# Nanobody substitutions against the MsrA surface

The binder covers a patch of β-strands on bacterial peptide methionine sulfoxide reductase MsrA, along with neighboring loops and a small part of a helix. Charged and polar side chains mingle here with nonpolar ones. All structures and outcomes below are model predictions rather than experimental results.

Target sequence: MAIKQAVLAGGCFWGMEELFRKEPGVLDTEVGYTGGRNENPTYENHPGHAEALRISYDDTVTSYGRLLDFFFRIHDPTTINRQGNDVGSSYRSAIFYADDEQKQVADRLIEVTNAAKLYKKPVVTTLEPLRDFYPAEDYHQDYLQKHPGGYTCHYVRRAEPLLPGS

Starting nanobody (VHH): ELQLVESGGGLVQAGGSLTVSCAASGFTISSDQMGWSRQAPGKERELVAGIFGSGLPLYADTVKGRFTISRDNAKNTLYLQMNSLKPEDTAMYYCARGFYLGESGTRFFYWGQGTQVTVSG

Predicted starting complex, target first:
């Protein structure tokens, strides 16, 4: 199969989902919780979990590396346990890797992002092993399509890729 | 508590059809990606069909055009309709809640005890 998946956290998952759904090769997006303690997390009760996005993509059109490149260009990866006005470990910058190949690509993209000096501070994105992914309530799925004027703190901060041709 | 109970397996002649089903409890099947995996004797477990939360289906190349995944949200039940069955489709079929299509393979998070499908030539 040419379909692969990524699980990324860059703050409120509404904005993350809306920007990623528009990227070439992205076939499906689902918002949820991962990286935390309880087995049945909800929006109101997800201790240790991050708000995260599961992305299904066509690996003949895009790649894990190109998705991580975009990830680092749409959120601030330099703030611990926050994204803009969203404060708490739920809103941490994190990459949830499922295998060694994903971890290696993530390490490289962190190095490239720091080297590009797109941000004034170093990347603090955590690399966390993917255990489970818990989809969020239906209300949260496709939120900005259902509510076009809804809250987001995400935008494309740099149009050019960090890894040319990657 | 999360439970997945597969049923509908059995013996079928080559070229025949069979539907297996998976009754889910402890969660809502429409809220996650669901799938069917299979394992034949001496073989690795493989993803046969999946359905994303959006309803988008995917199929292994070996079953594409012959198998159809679907779900009935009112019954909280996942289905696999298998047509034009071949002896190489003989396997234990497992309903899976949650799977991950990684760079080095498919990972499954939770599955039931399975239902045996045997296709005789």
């Amino acid at each position: 199969m040419a379909i692969k998946q990524a699980v990324l956290a860059g703050g409120c998952f509404w904005g993350m989902e809306e920007l990623f759904r528009k990227e070439p090769g992205v076939l499906d997006t689902e918002v949820g919780y991962t990286g935390g303690r309880n087995e049945n997390p909800t929006y109101e009760n997800h201790p240790g979990h991050a708000e995260a996005l599961r992305i299904s993509y066509d690996d003949t059109v895009t790649s894990y590396g190109r998705l991580l490149d975009f990830f680092f260009r749409i959120h601030d990866p330099t703030t611990i346990n926050r994204q803009g006005n969203d404060v708490g470990s739920s809103y941490r910058s994190a990459i949830f890797y499922a295998d060694d190949e994903q971890k290696q690509v993530a390490d490289r993209l962190i190095e490239v992002t720091n080297a590009a000096k797109l941000y004034k501070k170093p990347v603090v994105t955590t690399l966390e092993p993917l255990r489970d992914f818990y989809p969020a309530e239906d209300y949260h799925q496709d939120y900005l399509q259902k509510h076009p004027g809804g809250y987001t703190c995400h935008y494309v901060r740099r149009a050019e890729p960090l890894l040319p041709g990657s | 508590e999360l439970q997945l109970v597969e049923s509908g397996g059995g013996l079928v002649q080559a070229g025949g059809s069979l539907t297996v089903s998976c009754a889910a409890s402890g969660f809502t099947i429409s809220s996650d990606q669901m799938g069917w995996s299979r394992q034949a004797p001496g073989k690795e477990r493989e993803l046969v069909a999946g359905i994303f939360g959006s309803g988008l289906p995917l199929y292994a190349d070996t079953v594409k055009g012959r198998f159809t995944i679907s779900r009935d949200n009112a019954k909280n039940t996942l289905y696999l309709q298998m047509n034009s069955l071949k002896p190489e489709d003989t396997a234990m079929y497992y309903c899976a809640r949650g799977f991950y299509l990684g760079e080095s393979g498919t990972r499954f998070f939770y599955w039931g005890q399975g239902t045996q499908v045997t296709v005789s030539g």

Numbering runs sequentially along each chain, without an antibody scheme. Every substitution is in the binder, and each design is compared with the parent sequence, the best one so far.

## Phe52Asn

Problem: What does Phe52Asn in CDR2 do to predicted affinity?

Solution: It lowers it sharply. The phenylalanine rests against target Asp28 and Ser56, whereas the asparagine design has no reliable pose. A small polar amide may be a poor cover for this strand surface.

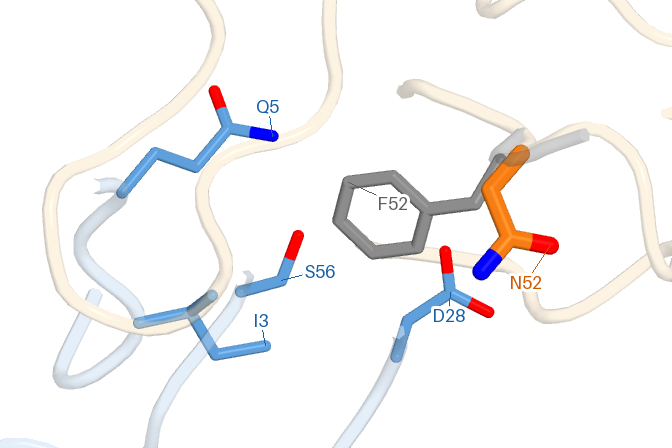
Phe52Asn overlaid on the parent pose, with the old side chain gray, the new one orange, and target Ile3, Gln5, Asp28 and Ser56 blue. Here and below, any dashes link polar atoms that lie close in one sampled model; the text goes by what most predictions agree on, which may be fewer bonds.

## Tyr100Ile

Problem: Is Tyr100Ile in CDR3 an upgrade for predicted binding?

Solution: Yes, and it is carried forward. Isoleucine gives up tyrosine's hydrogen bonds to target Gln102 and the Gln5 backbone, and its packing against Val7 and Gln102. It keeps target Gln5, Ala98 and Leu130 and adds Arg54. Nearby, binder Arg107 gains a hydrogen bond to the target Ala98 backbone, and binder Phe109 meets target Leu130. The compact side chain may let the loop settle better.

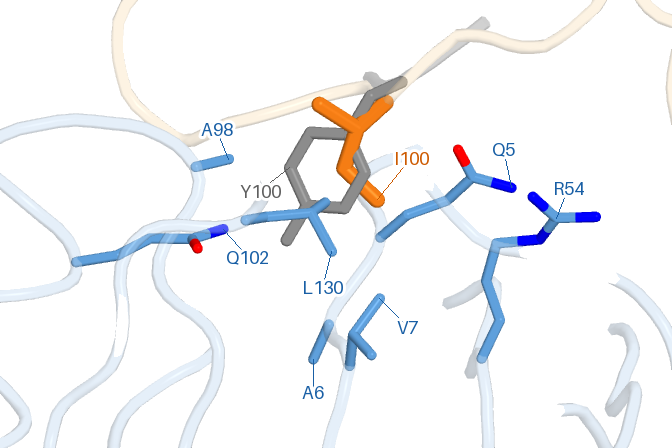
Tyr100Ile among target Gln5, Val7, Arg54, Ala98, Gln102 and Leu130.

## Ile100Leu

Problem: Could you tell me whether Ile100Leu improves modelled affinity?

Solution: No, it drops steeply. Isoleucine fits among target Gln5, Arg54, Ala98 and Leu130, but with leucine the binder cannot be placed with confidence. Since the two are isomers, branching probably matters beyond simple hydrophobicity.

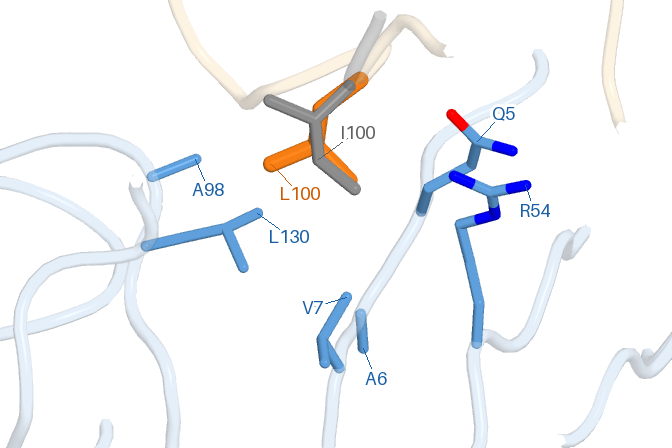
Ile100Leu with target Gln5, Arg54, Ala98 and Leu130.

## Gln33Thr

Problem: Is predicted binding impaired by Gln33Thr in CDR1?

Solution: Yes, severely. Glutamine hydrogen-bonds to target Gln5 and lies against Arg54. The threonine design yields no dependable pose, perhaps because the shorter side chain cannot reach target Gln5.

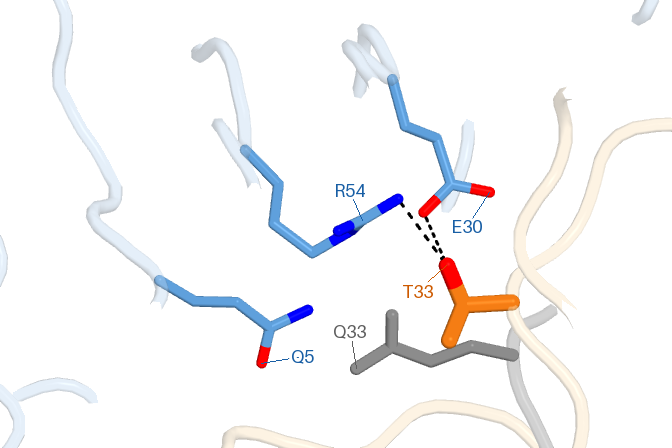
Gln33Thr beside target Gln5, Glu30 and Arg54.

## Phe52His

Problem: What does Phe52His do to computed affinity?

Solution: It lowers it greatly. In this parent sequence, the phenylalanine leans on target Ser56; with histidine, the binder's placement is uncertain. Histidine keeps a flat ring but adds polarity, suggesting that aromaticity alone is insufficient.

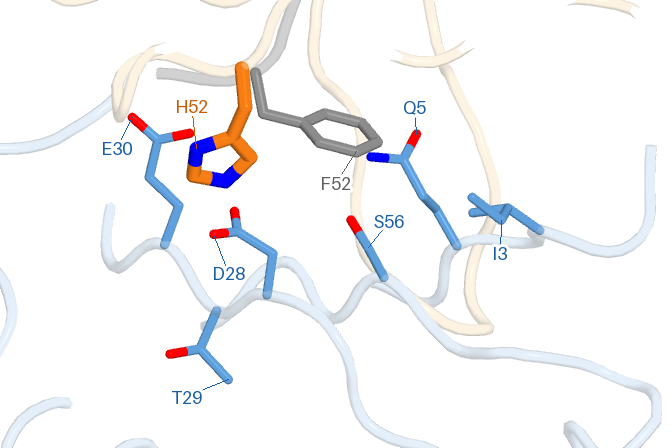
Phe52His overlaid on the parent pose near target Gln5, Asp28, Glu30 and Ser56.

## Phe52Arg

Problem: Is Phe52Arg an upgrade over the parent sequence?

Solution: No, it is a large predicted downgrade. The ring that met target Ser56 is gone, and no trustworthy pose emerges. Arginine could in principle pair with target Asp28, but that apparently cannot replace a nonpolar side chain.

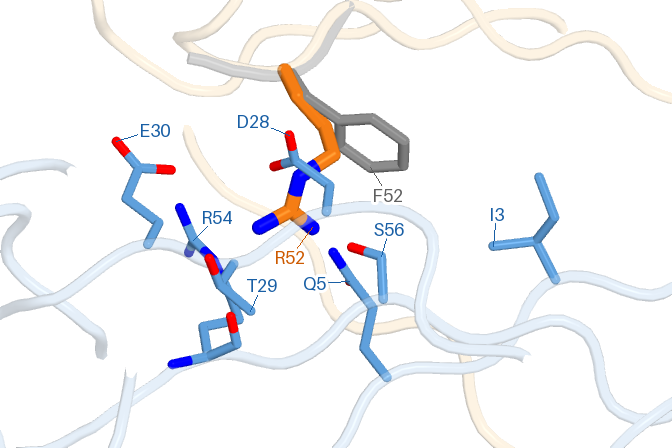
Phe52Arg overlaid on the parent pose near target Asp28, Glu30, Arg54 and Ser56.

## Phe52Lys

Problem: Would you say that Phe52Lys improves affinity?

Solution: No, predicted affinity falls far. Again the ring's contact with target Ser56 gives way to an unresolved complex. Partly burying a charge here may cost more than any attraction repays.

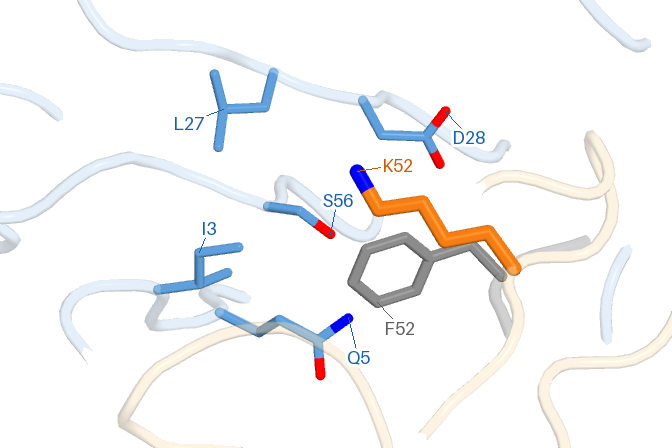
Phe52Lys overlaid on the parent pose near target Ile3, Leu27, Asp28 and Ser56.

## Leu101Phe

Problem: Is modelled binding impaired by Leu101Phe in CDR3?

Solution: Yes, badly. Both residues lie along target Ile3, Lys4 and Gln5, and both hydrogen-bond through their backbone to Gln5. The unchanged contacts do not explain the loss.

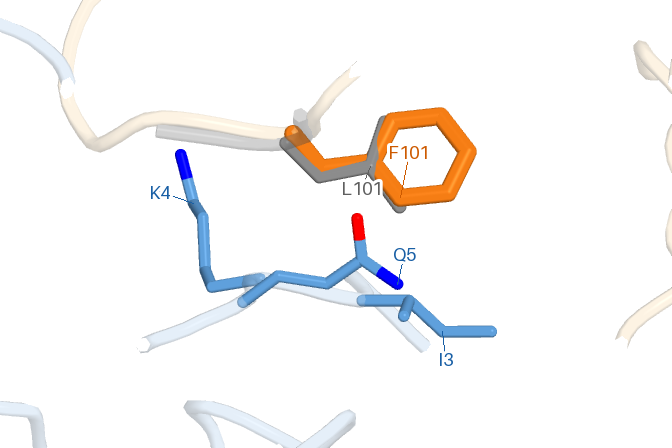
Leu101Phe along target Ile3, Lys4 and Gln5.

## Gly102Leu

Problem: What does Gly102Leu in CDR3 do to expected affinity?

Solution: It raises it, and the substitution joins the parent sequence. Glycine only grazes the target, while leucine packs against the target loop at Ala98 and Asp99. This added packing seems to outweigh the costs to binder Glu103, which loses hydrogen bonds to target Tyr57 and Asp99 and now lies near the like-charged target Asp59.

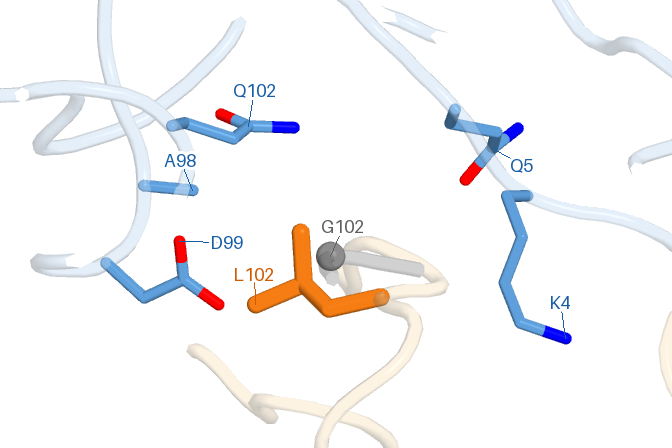
Gly102Leu with target Lys4, Ala98, Asp99 and Gln102.

## Ser31Thr

Problem: Is Ser31Thr in CDR1 an upgrade for predicted binding?

Solution: No, it is a sideways move, and serine stays. Serine skims target Glu30 and Pro135. Threonine reaches target Asp138, but binder Asp32 loses its salt bridge to target Arg54, so the changes may cancel.

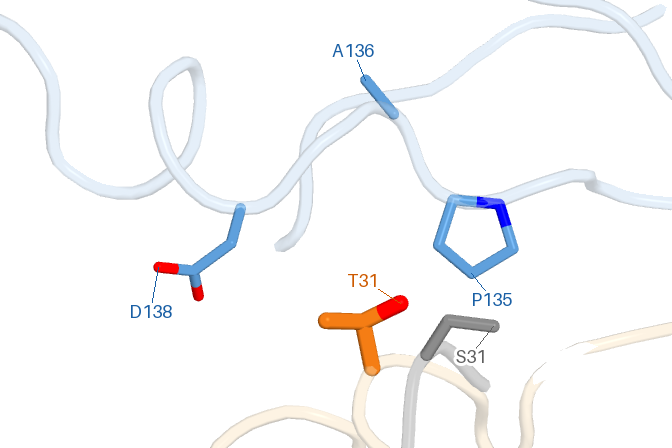
Ser31Thr near target Pro135, Ala136 and Asp138.

## Ser54Asp

Problem: Could you tell me whether Ser54Asp in CDR2 improves affinity?

Solution: No, computed affinity drops heavily. Serine hydrogen-bonds to target Asp28, while the aspartate design finds no convincing pose. Repulsion between neighboring carboxylates is a likely cause.

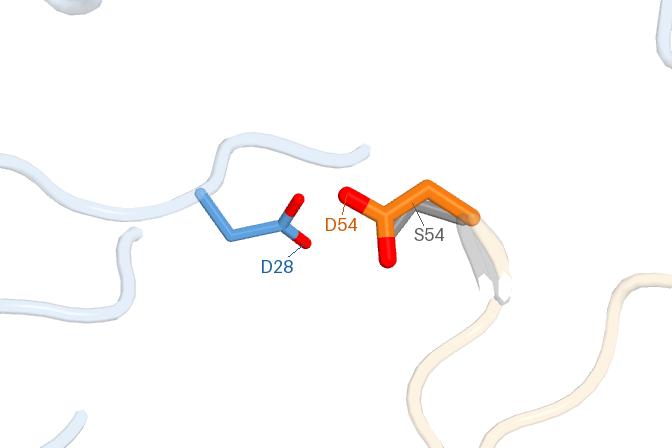
Ser54Asp overlaid on the parent pose beside target Asp28.

## Phe52Leu

Problem: Is predicted binding impaired by Phe52Leu?

Solution: Not at all; it is enhanced, and leucine is kept. Phenylalanine presses on target Asp28 and Ser56, whereas leucine merely brushes them and target Gln5. Lighter contact does not itself explain the gain. Together with the asparagine, histidine, arginine and lysine designs, it suggests that this position needs nonpolar character but no ring.

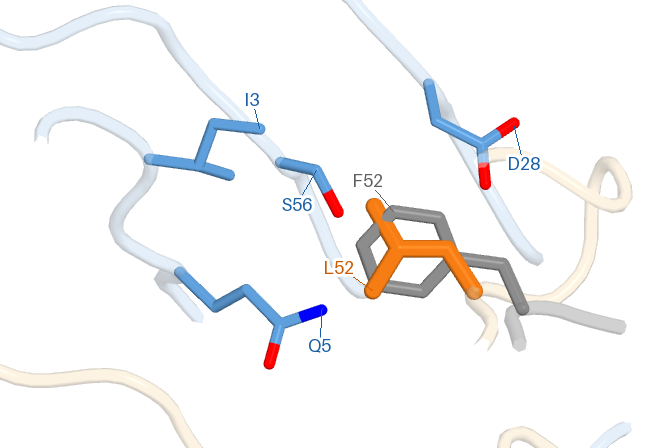
Phe52Leu with target Ile3, Gln5, Asp28 and Ser56.

## Phe99Val

Problem: What does Phe99Val in CDR3 do to modelled affinity?

Solution: It lowers it markedly. Phenylalanine makes only glancing contact with target Gln5 and Arg54, and valine with Gln5 alone. However, binder Asp32 loses its salt bridge to target Arg54 and its packing against Pro135, while binder Arg97 gains a bridge to target Asp132. The ring may act indirectly by supporting the binder's loops.

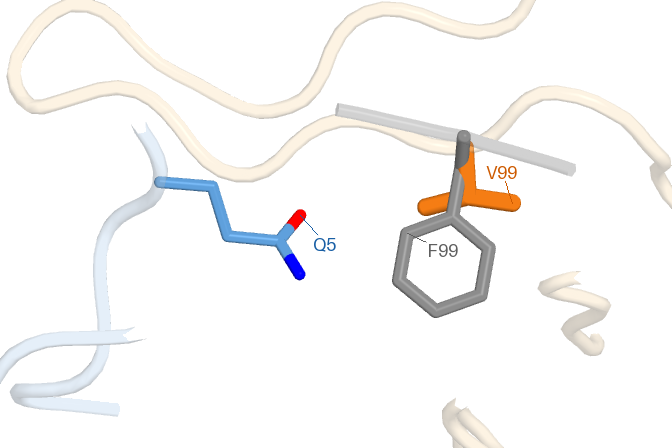
Phe99Val beside target Gln5.

## Gln33Thr with Leu52 and Leu102

Problem: Is Gln33Thr an upgrade for the current parent sequence?

Solution: No, it is a predicted downgrade, though milder than before. Threonine hydrogen-bonds to target Arg54 in place of glutamine's bond to target Gln5, and binder Asp32 loses its bridge to that arginine. New contacts from binder Leu52 to target Asp28 and binder Arg97 to target Asp132 apparently fail to compensate.

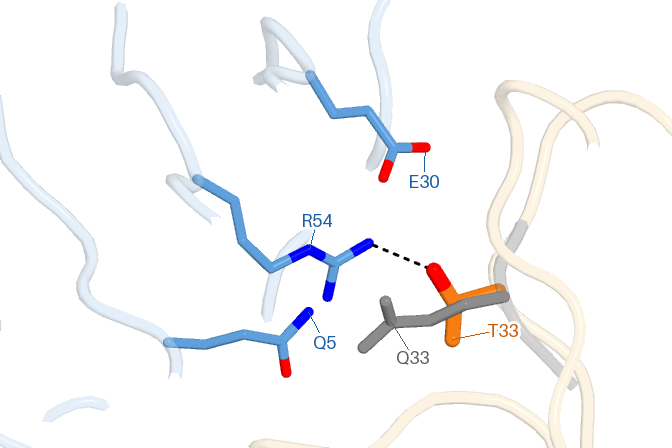
Gln33Thr with target Gln5, Glu30 and Arg54.

## Tyr59Met

Problem: Would you say that Tyr59Met in CDR2 improves affinity?

Solution: No, predicted affinity is steady, so tyrosine remains. It scarcely reaches target Met1, and methionine makes no lasting contact, consistent with a peripheral position.

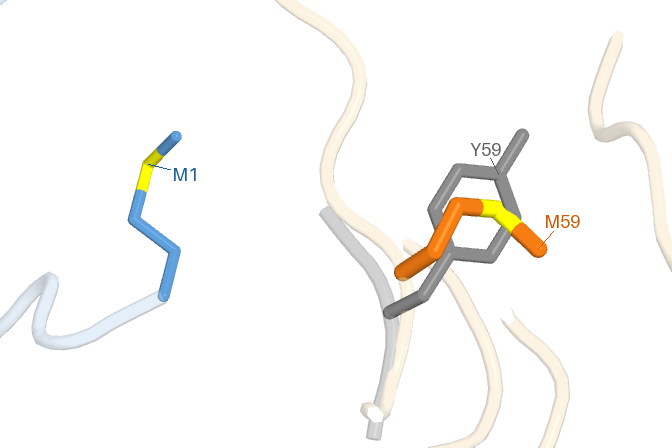
Tyr59Met near target Met1.

## Ser31Val

Problem: Is computed binding impaired by Ser31Val?

Solution: No, it is preserved, and the parent sequence stands. Like serine, valine only just meets target Glu30 and Pro135, so the hydroxyl appears dispensable.

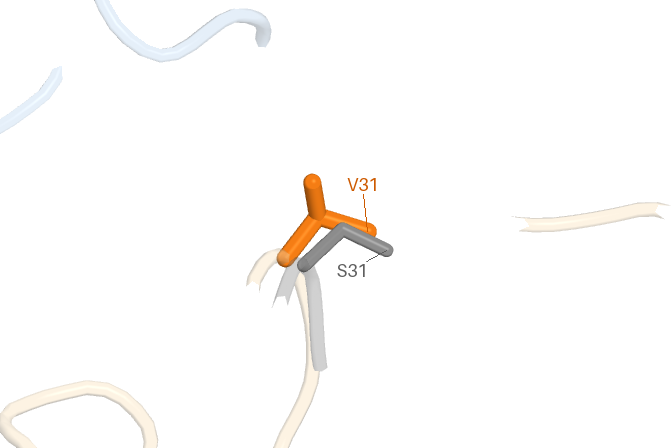
Ser31Val, with no target residue close enough to draw.

## Leu101Phe with Leu52 and Leu102

Problem: What does Leu101Phe do to predicted affinity in this parent sequence?

Solution: It again lowers it sharply. The hydrogen bonds to target Gln5 survive, but packing against target Ile3 disappears. Binder Asp32 also loses its bridge to target Arg54, and binder Leu47 leaves target Met1. Despite new polar contacts to target Lys4, Tyr57 and Asp132, the bulkier ring may shift the binder unfavorably.

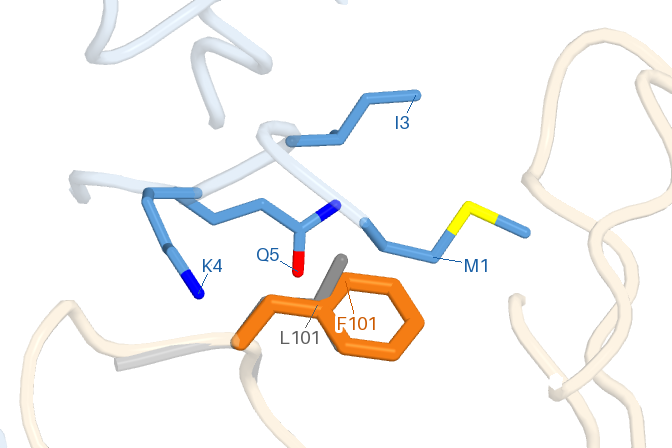
Leu101Phe with target Met1, Ile3, Lys4 and Gln5.

## What this target wants

The best design combines Tyr100Ile, Gly102Leu and Phe52Leu. It is predicted to bind far better than the start, with a confidently modelled interface.

Final sequence: ELQLVESGGGLVQAGGSLTVSCAASGFTISSDQMGWSRQAPGKERELVAGILGSGLPLYADTVKGRFTISRDNAKNTLYLQMNSLKPEDTAMYYCARGFILLESGTRFFYWGQGTQVTVSG

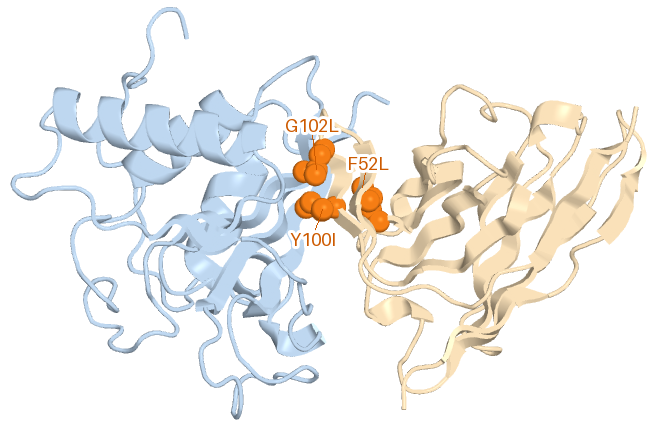
The final complex, with the target pale blue, the binder pale orange, and side chains that differ from the start as orange spheres.

The predictions favor an aliphatic stretch in the binder's CDR3: Ile100 against target Gln5, Ala98 and Leu130; Leu101 along the target strand, its backbone bonded to Gln5; and Leu102 over target Ala98 and Asp99. Binder Arg107, Phe109 and Tyr110 engage the target loop from Leu130 to Asp132, though no substitution tests them.

Elsewhere in the binder, they favor nonpolar leucine at 52, a neutral hydrogen-bond donor at 54 facing target Asp28, glutamine at 33 reaching target Gln5, and phenylalanine at 99. Several poorer designs lose the bridge from binder Asp32 to target Arg54, although one neutral design loses it too. Binder positions 31 and 59 tolerate the substitutions tried.

The predictions disfavor polar or charged residues at binder position 52, aspartate at 54, threonine at 33, valine at 99, leucine at 100 and phenylalanine at 101.